# Fitting a nanobody to an Anaerofustis glutaredoxin domain

The surface this nanobody covers on a glutaredoxin domain-containing protein from Anaerofustis combines helices and loops, with charged side chains interspersed among hydrophobic ones. All structures and effects described here come from computation rather than experiment.

Target sequence: MKVTIYGMHKCINCRETMELFDSKKISYDFIEITDSTTTMKEFLKYRDNEKLFEEVKKENKIGIPFFVFEDGFKTLDIDKAINVIENN

Starting nanobody: QVQLVESGGGLVQAGGSLRLSCAASGRTSSSIRMGWFRQAQGKEREFVATINLYIGRTYYTNSVKGRFTISRDDATNTVYLQMNSLKPEDTAIYYCAAERGLGGDYGLEVSDYDYWGQGTQVTVSS

Predicted starting complex, target first:
């Protein structure tokens, strides 16, 4: 199952997540949210509208890395993302 | 709902060593990074060391490089700070902290961390 990661290369957690996924041979697409206004707007549609970002917004955090799966599953939790990948 | 408990602080002479421990309980599997911060009397809390819980990469503030080592025990969710060649300037309350990884810039600032321990005092006498 393919996963898309929204993040930033300047974010240490995003870089280290990509290192982890590479070491596990997990295939993913990485979307650098600062590449353009288009990629930023794509991310903000999720951040502004999905319930999973409620705590993120309350705490003034960005909410990256953010994981989106082809079947519509979405999560901020790296353990949940790995679990979906490894059990499919 | 992560609880962090530090131990291992105390009084030591300059040049000595101490090993701090931070035991994490609760839902620690959602944390991506743990670290140590310190606060000397009259100063702001400052970054000391951090470790990524998945790949083991470490970062240190410049003043402790080569003297302090952060490590973890995968089996027990415990993070350690080995402090060697201690100086009076290392005197501070040392705090363990944990981060869920929800978009901190570098994982090196107080504001990046979600959970904090109570602190343990380290006093280095000259």
């Amino acid at each position: 199952m393919k996963v898309t990661i929204y993040g930033m290369h300047k974010c240490i957690n995003c870089r280290e997540t990509m290192e982890l996924f590479d070491s596990k041979k997990i295939s993913y697409d990485f979307i650098e949210i600062t590449d353009s206004t288009t990629t930023m707007k794509e991310f903000l549609k999720y951040r502004d509208n999905e319930k999973l970002f409620e705590e993120v917004k309350k705490e003034n955090k960005i909410g990256i890395p953010f994981f989106v799966f082809e079947d519509g599953f979405k999560t901020l939790d790296i353990d949940k993302a790995i679990n979906v990948i490894e059990n499919n | 709902q992560v609880q962090l408990v530090e131990s291992g602080g105390g009084l030591v002479q300059a040049g000595g060593s101490l090993r701090l421990s931070c035991a994490a309980s609760g839902r620690t599997s959602s944390s991506i990074r743990m670290g140590w911060f310190r606060q000397a009397q009259g100063k702001e809390r400052e970054f000391v060391a951090t470790i990524n819980l998945y790949i083991g990469r470490t970062y240190y503030t410049n003043s402790v490089k080569g003297r302090f080592t952060i490590s973890r025990d995968d089996a027990t969710n415990t993070v350690y700070l080995q402090m060697n060649s201690l100086k009076p300037e290392d005197t501070a309350i040392y705090y363990c902290a944990a981060e869920r990884g929800l978009g901190g810039d570098y994982g090196l600032e107080v504001s990046d961390y979600d959970y904090w321990g109570q602190g343990t005092q380290v006093t280095v006498s000259s």

Residues are numbered sequentially along each chain, not by an antibody scheme. Mutations are always in the binder, and each mutant is compared with the parent, the best design so far.

## S29Y/I32S/R57H

Problem: Summarise the predicted binding consequence of S29Y/I32S/R57H.

Solution: Reduced binding is predicted, with no reliable pose. In the parent, CDR1's I32 rests against target N13, and CDR2's R57 forms a salt bridge with target E19. Serine offers less surface and histidine is mostly uncharged, so both contacts may suffer.

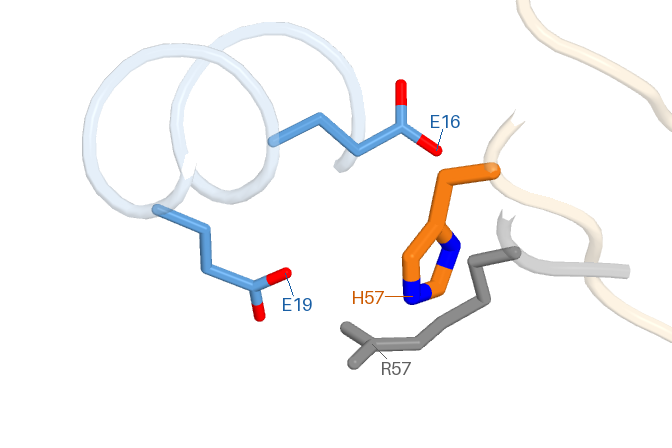
R57H near target E16 and E19, with the old side chain gray, the new one orange and target residues blue. In every panel, a dashed line is a polar contact in that particular model; the text follows the consensus of the predictions, so the two can differ.

## S31L/E99A/D114N

Problem: If the parent acquires S31L/E99A/D114N, which way would binding move?

Solution: Downward, the prediction suggests. In CDR3, A99 cannot keep glutamate's hydrogen bond to target N13. Neutral N114 removes a likely repulsion from target E59 but also the salt bridge to target K61. Position 31 makes no lasting contact either way.

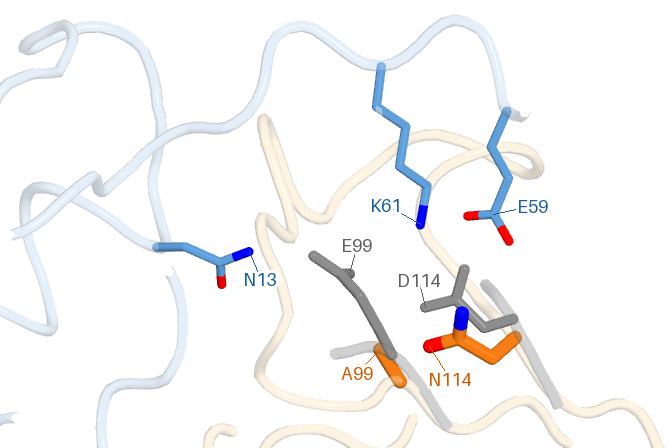
D114N and E99A with target N13, E59 and K61.

## S29T/G101S/L102G

Problem: Assess whether S29T/G101S/L102G is likely to gain or lose affinity.

Solution: A gain is predicted, and this mutant becomes the parent. S101 hydrogen-bonds to the backbone of target L76 and I78. Position 102 gives up packing against target L76, while binder glycines 102–104 pair with the backbone of target I62, G63 and I64. Removing leucine plausibly lets CDR3 lie closer.

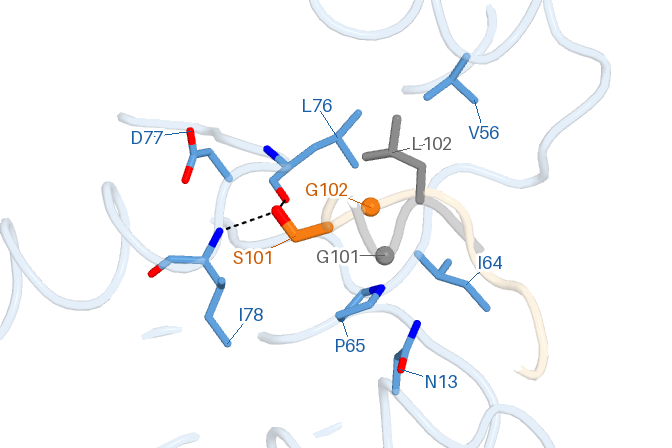
L102G and G101S with target I64, L76 and I78.

## I32L/G103T/G104D

Problem: Does I32L/G103T/G104D make the binder stickier?

Solution: No, it is predicted to be much less sticky. L32 still contacts target N13. T103 and D104 find new contacts but lose the glycines' backbone pairing with target I62 and I64, and binder G102 releases target G63. Side chains here may distort the loop.

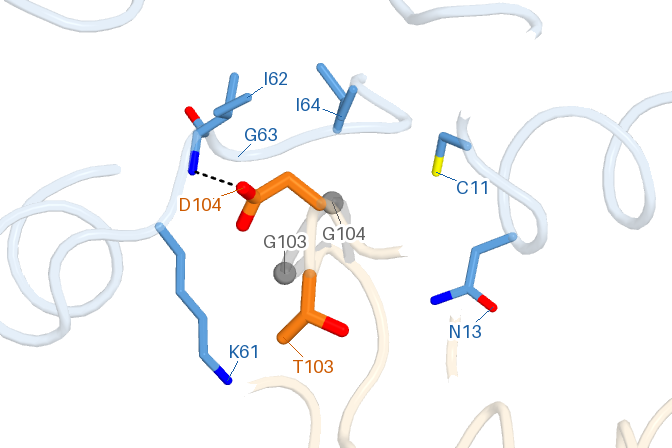
G104D and G103T beside target K61 through I64.

## N52D/Y59R/G103Y

Problem: How does N52D/Y59R/G103Y affect the thermodynamic favourability of binding?

Solution: Predicted favourability falls sharply, and the pose is uncertain. The parent's N52 and Y59, in CDR2, both hydrogen-bond to target E16. Aspartate at 52 could repel that acid, while tyrosine at 103 could crowd the paired backbones.

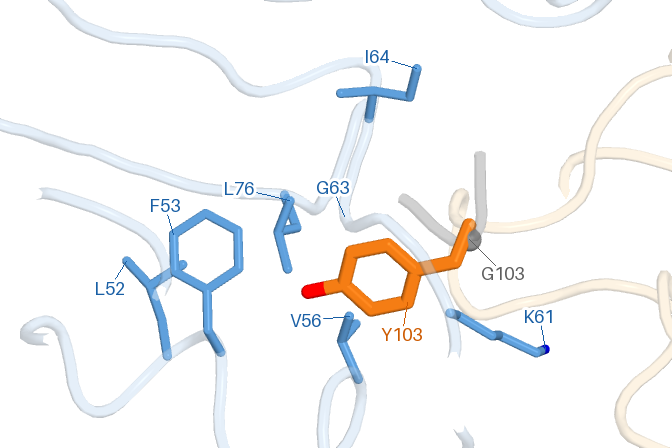
G103Y laid onto the parent's pose, near target V56, K61 and I64.

## T29S/E99L/S101G

Problem: What does T29S/E99L/S101G mean for binding?

Solution: Greatly reduced binding is predicted. Leucine at 99 cannot hydrogen-bond to target N13, and G101 lacks the hydroxyl that held the backbone of target L76 and I78. Neighbouring backbone pairing also frays. Position 29 only grazes the target either way.

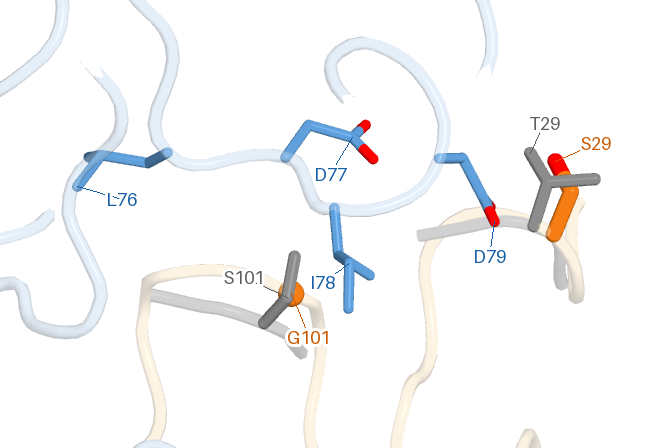
S101G and T29S near target L76 through D79.

## E99D/S101L/G102D

Problem: Suppose the parent acquires E99D/S101L/G102D. Where does binding go?

Solution: Upward, by prediction, making this the new parent. The pose shifts, with D99 retaining the bond to target N13 and L101 resting against target L76. D102 hydrogen-bonds to the backbone of target I62, G63 and I64. Carboxylates suit exposed backbone amides, which may compensate for the pairing lost at binder 103 and 104.

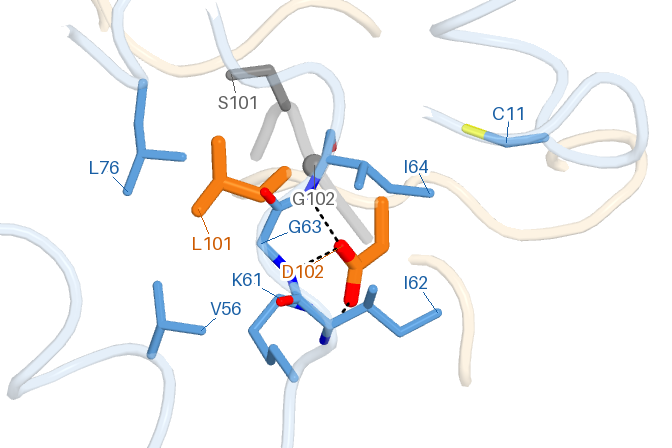
G102D and S101L near target I62, I64 and L76, with the old binder laid onto the new pose.

## D99E/D102G/Y106D

Problem: Is D99E/D102G/Y106D likely to gain or lose affinity?

Solution: A large loss is predicted. The pose shifts again. E99 still bonds to target N13, but G102 loses aspartate's backbone bonds without regaining glycine's earlier pairing. D106 only brushes target K10 and I12. Glycine at 102 may need suitable neighbours.

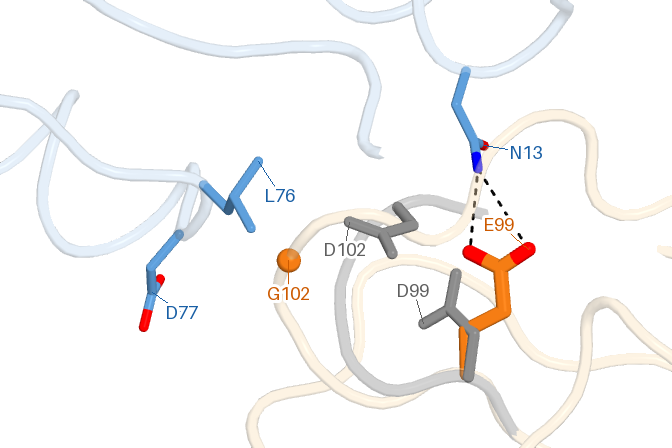
D102G and D99E near target N13 and L76, with the old binder laid onto the new pose.

## T29N/I55M/D102W

Problem: Is the binder stickier with T29N/I55M/D102W?

Solution: No, far less sticky in the prediction, which finds no dependable pose. Tryptophan probably cannot fit where D102 grips the target's backbone. The parent's T29 and I55 contacts, with target D79 and L20 respectively, may suffer too.

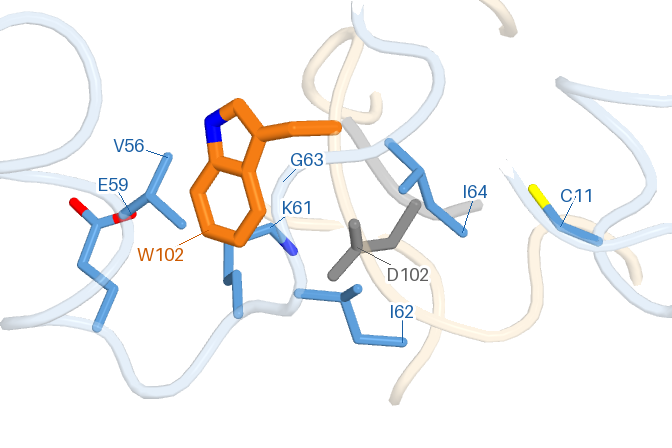
D102W laid onto the parent's pose, near target K61 through I64.

## I55R/R57S/G104T

Problem: What does I55R/R57S/G104T do to the favourability of binding?

Solution: It drops steeply in the model, and no pose is trustworthy. Arginine replaces CDR2's hydrophobic contact with target L20, and serine cannot form a salt bridge with target E19. T104 may disturb glycine's backbone bond, which in this parent goes to target I12.

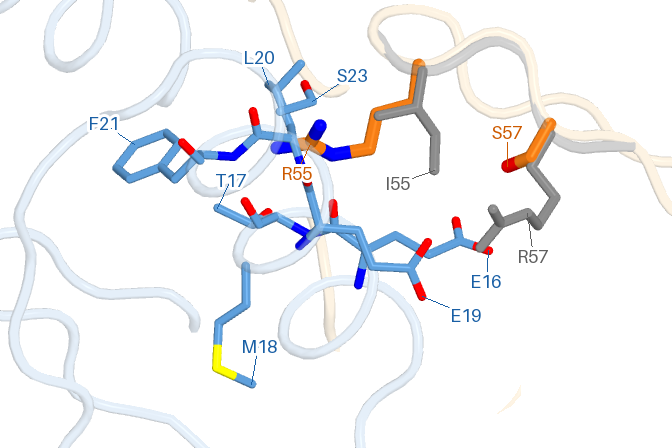
I55R and R57S laid onto the parent's pose, near target E16, E19 and L20.

## L101S/D102G/Y106D

Problem: Summarise how L101S/D102G/Y106D affects binding.

Solution: Enhanced binding is predicted, and this mutant becomes the parent. In a shifted pose, S101 regains the backbone of target L76 and I78, and glycines 102–104 again pair with target I62 through I64. D106 bonds to target I12's backbone, where tyrosine made little contact. D99E/D102G/Y106D differs only at 99 and 101, so D99, S101 or both appear to support this arrangement.

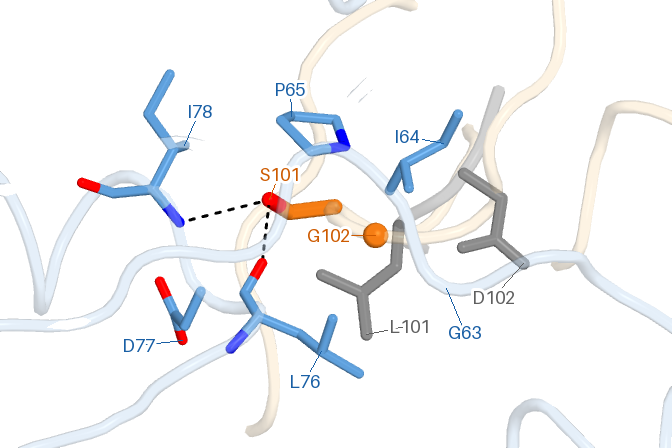
D102G and L101S near target G63, I64, L76 and I78, with the old binder laid onto the new pose.

## D99S/G104I/S111W

Problem: Which direction would binding take with D99S/G104I/S111W?

Solution: Steeply downward, according to the model. S99, perhaps too short, loses target N13. I104 trades backbone pairing with target I64 for packing against target K61, and binder G102 loses target G63. W111, like serine, scarcely meets the target.

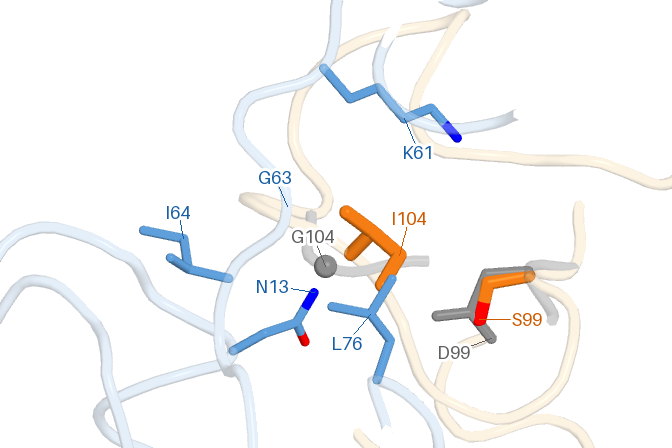
G104I and D99S near target N13, K61 and I64, with the old binder laid onto the new pose.

## R33K/G102Y/G103H

Problem: Assess the likely affinity change for R33K/G102Y/G103H.

Solution: Predicted affinity falls greatly. In CDR1, K33 preserves arginine's bonds to target N13 and E16. Y102 and H103 hydrogen-bond to target E55 and E59, respectively, but the glycine run's backbone pairing disappears. The new side-chain contacts seem a poor substitute.

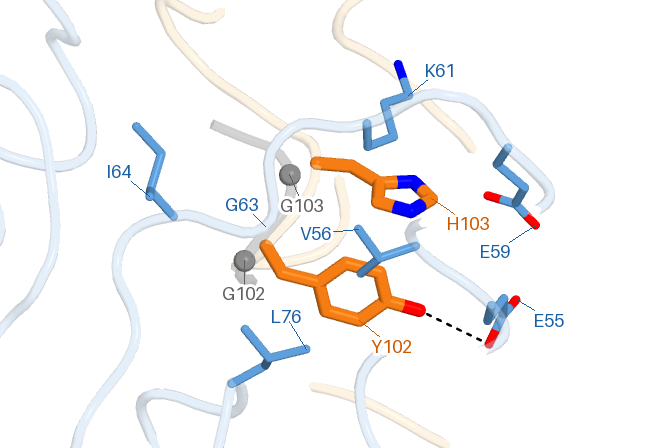
G102Y and G103H with target E55, E59 and K61.

## S30P/N52R/D114G

Problem: Does S30P/N52R/D114G make a stickier binder?

Solution: No, much weaker binding is predicted, without a credible pose. Proline lacks the hydroxyl that S30 offers target D77 and D79, and G114 cannot bridge to target K61. Arginine complements target E16 in charge but may be too long for position 52.

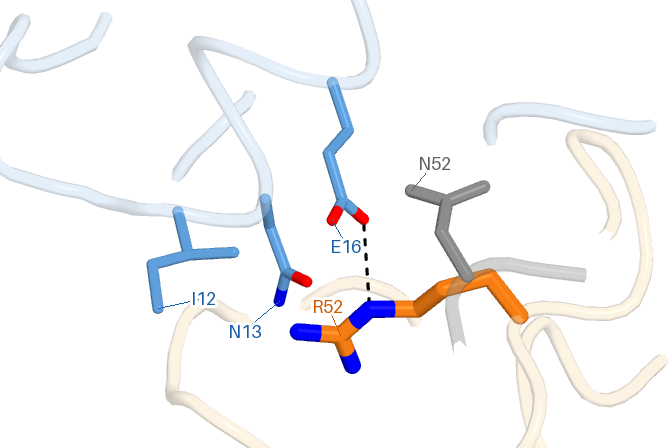
N52R near target I12, N13 and E16.

## R33G/Y54F/S111W

Problem: How does the favourability of binding respond to R33G/Y54F/S111W?

Solution: Computed favourability goes far down. G33 loses the bonds to target N13 and E16. In CDR2, F54 keeps tyrosine's packing against target L20 and I78 but cannot hydrogen-bond to target D79. W111 remains peripheral, so the lost polar bonds are the likelier cause.

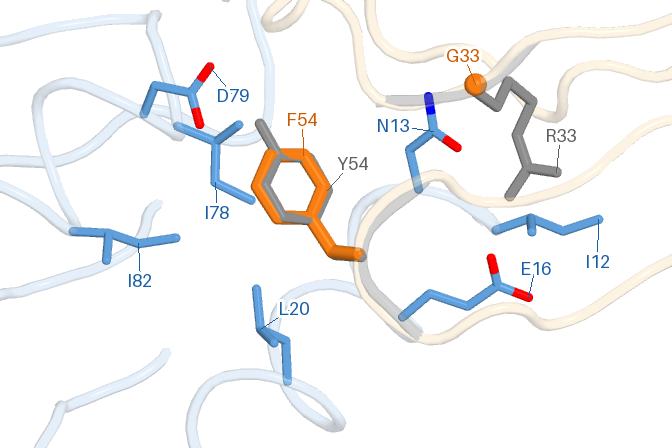
Y54F and R33G with target N13, E16, L20, I78 and D79.

## Y54V/G104E/D112E

Problem: What is the binding consequence of Y54V/G104E/D112E?

Solution: Binding is predicted to weaken greatly. The smaller V54 reaches only target I78, and binder S30 loses target D77 and D79. E104 gives up backbone pairing with target I64. Its new bonds to target I62 and G63, and E112's to target K61, apparently do not compensate.

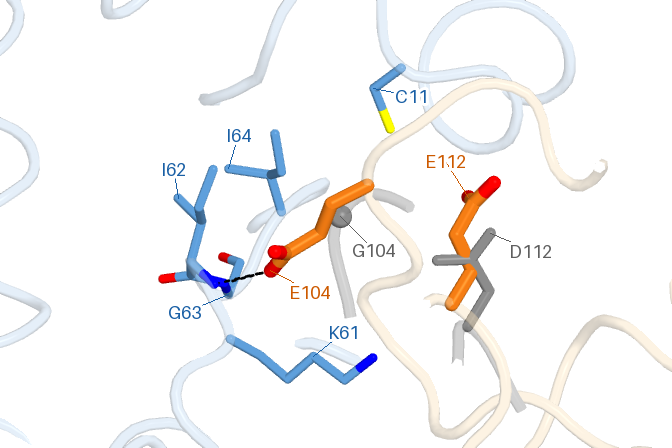
G104E and D112E near target K61 through I64.

## The best design

The best design is the L101S/D102G/Y106D mutant, which differs from the start by S29T/E99D/G101S/L102G/Y106D. It is predicted to bind far better than the start, with a confidently modelled interface.

Final sequence: QVQLVESGGGLVQAGGSLRLSCAASGRTTSSIRMGWFRQAQGKEREFVATINLYIGRTYYTNSVKGRFTISRDDATNTVYLQMNSLKPEDTAIYYCAADRSGGGDDGLEVSDYDYWGQGTQVTVSS

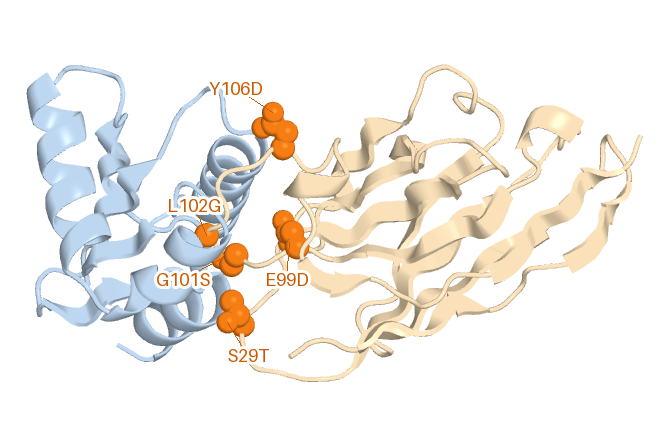
The final complex, with the target pale blue, the binder pale orange and side chains that differ from the start as orange spheres.

## What this target wants

Mutations came in threes, so individual preferences are inferences. The predictions favour a CDR3 that bonds to the target's exposed backbone: serine at 101 for target L76 and I78, glycines at 102–104 for target I62 through I64, and aspartate at 106 for target I12. Aspartate at 102 alongside L101 offers an alternative. An acid at 99 serves target N13.

They also favour keeping binder R33, N52 and Y59 around target E16, R57 opposite target E19, and D114 opposite target K61. Hydrophobic I55 covers target L20, while Y54 supplies both a ring for target L20 and I78 and, like S30, a hydroxyl for target D79.

The changes to avoid, by these predictions, are aromatic residues at 102, side chains at 103 or 104, and replacements that strip target N13 or E16 of polar partners.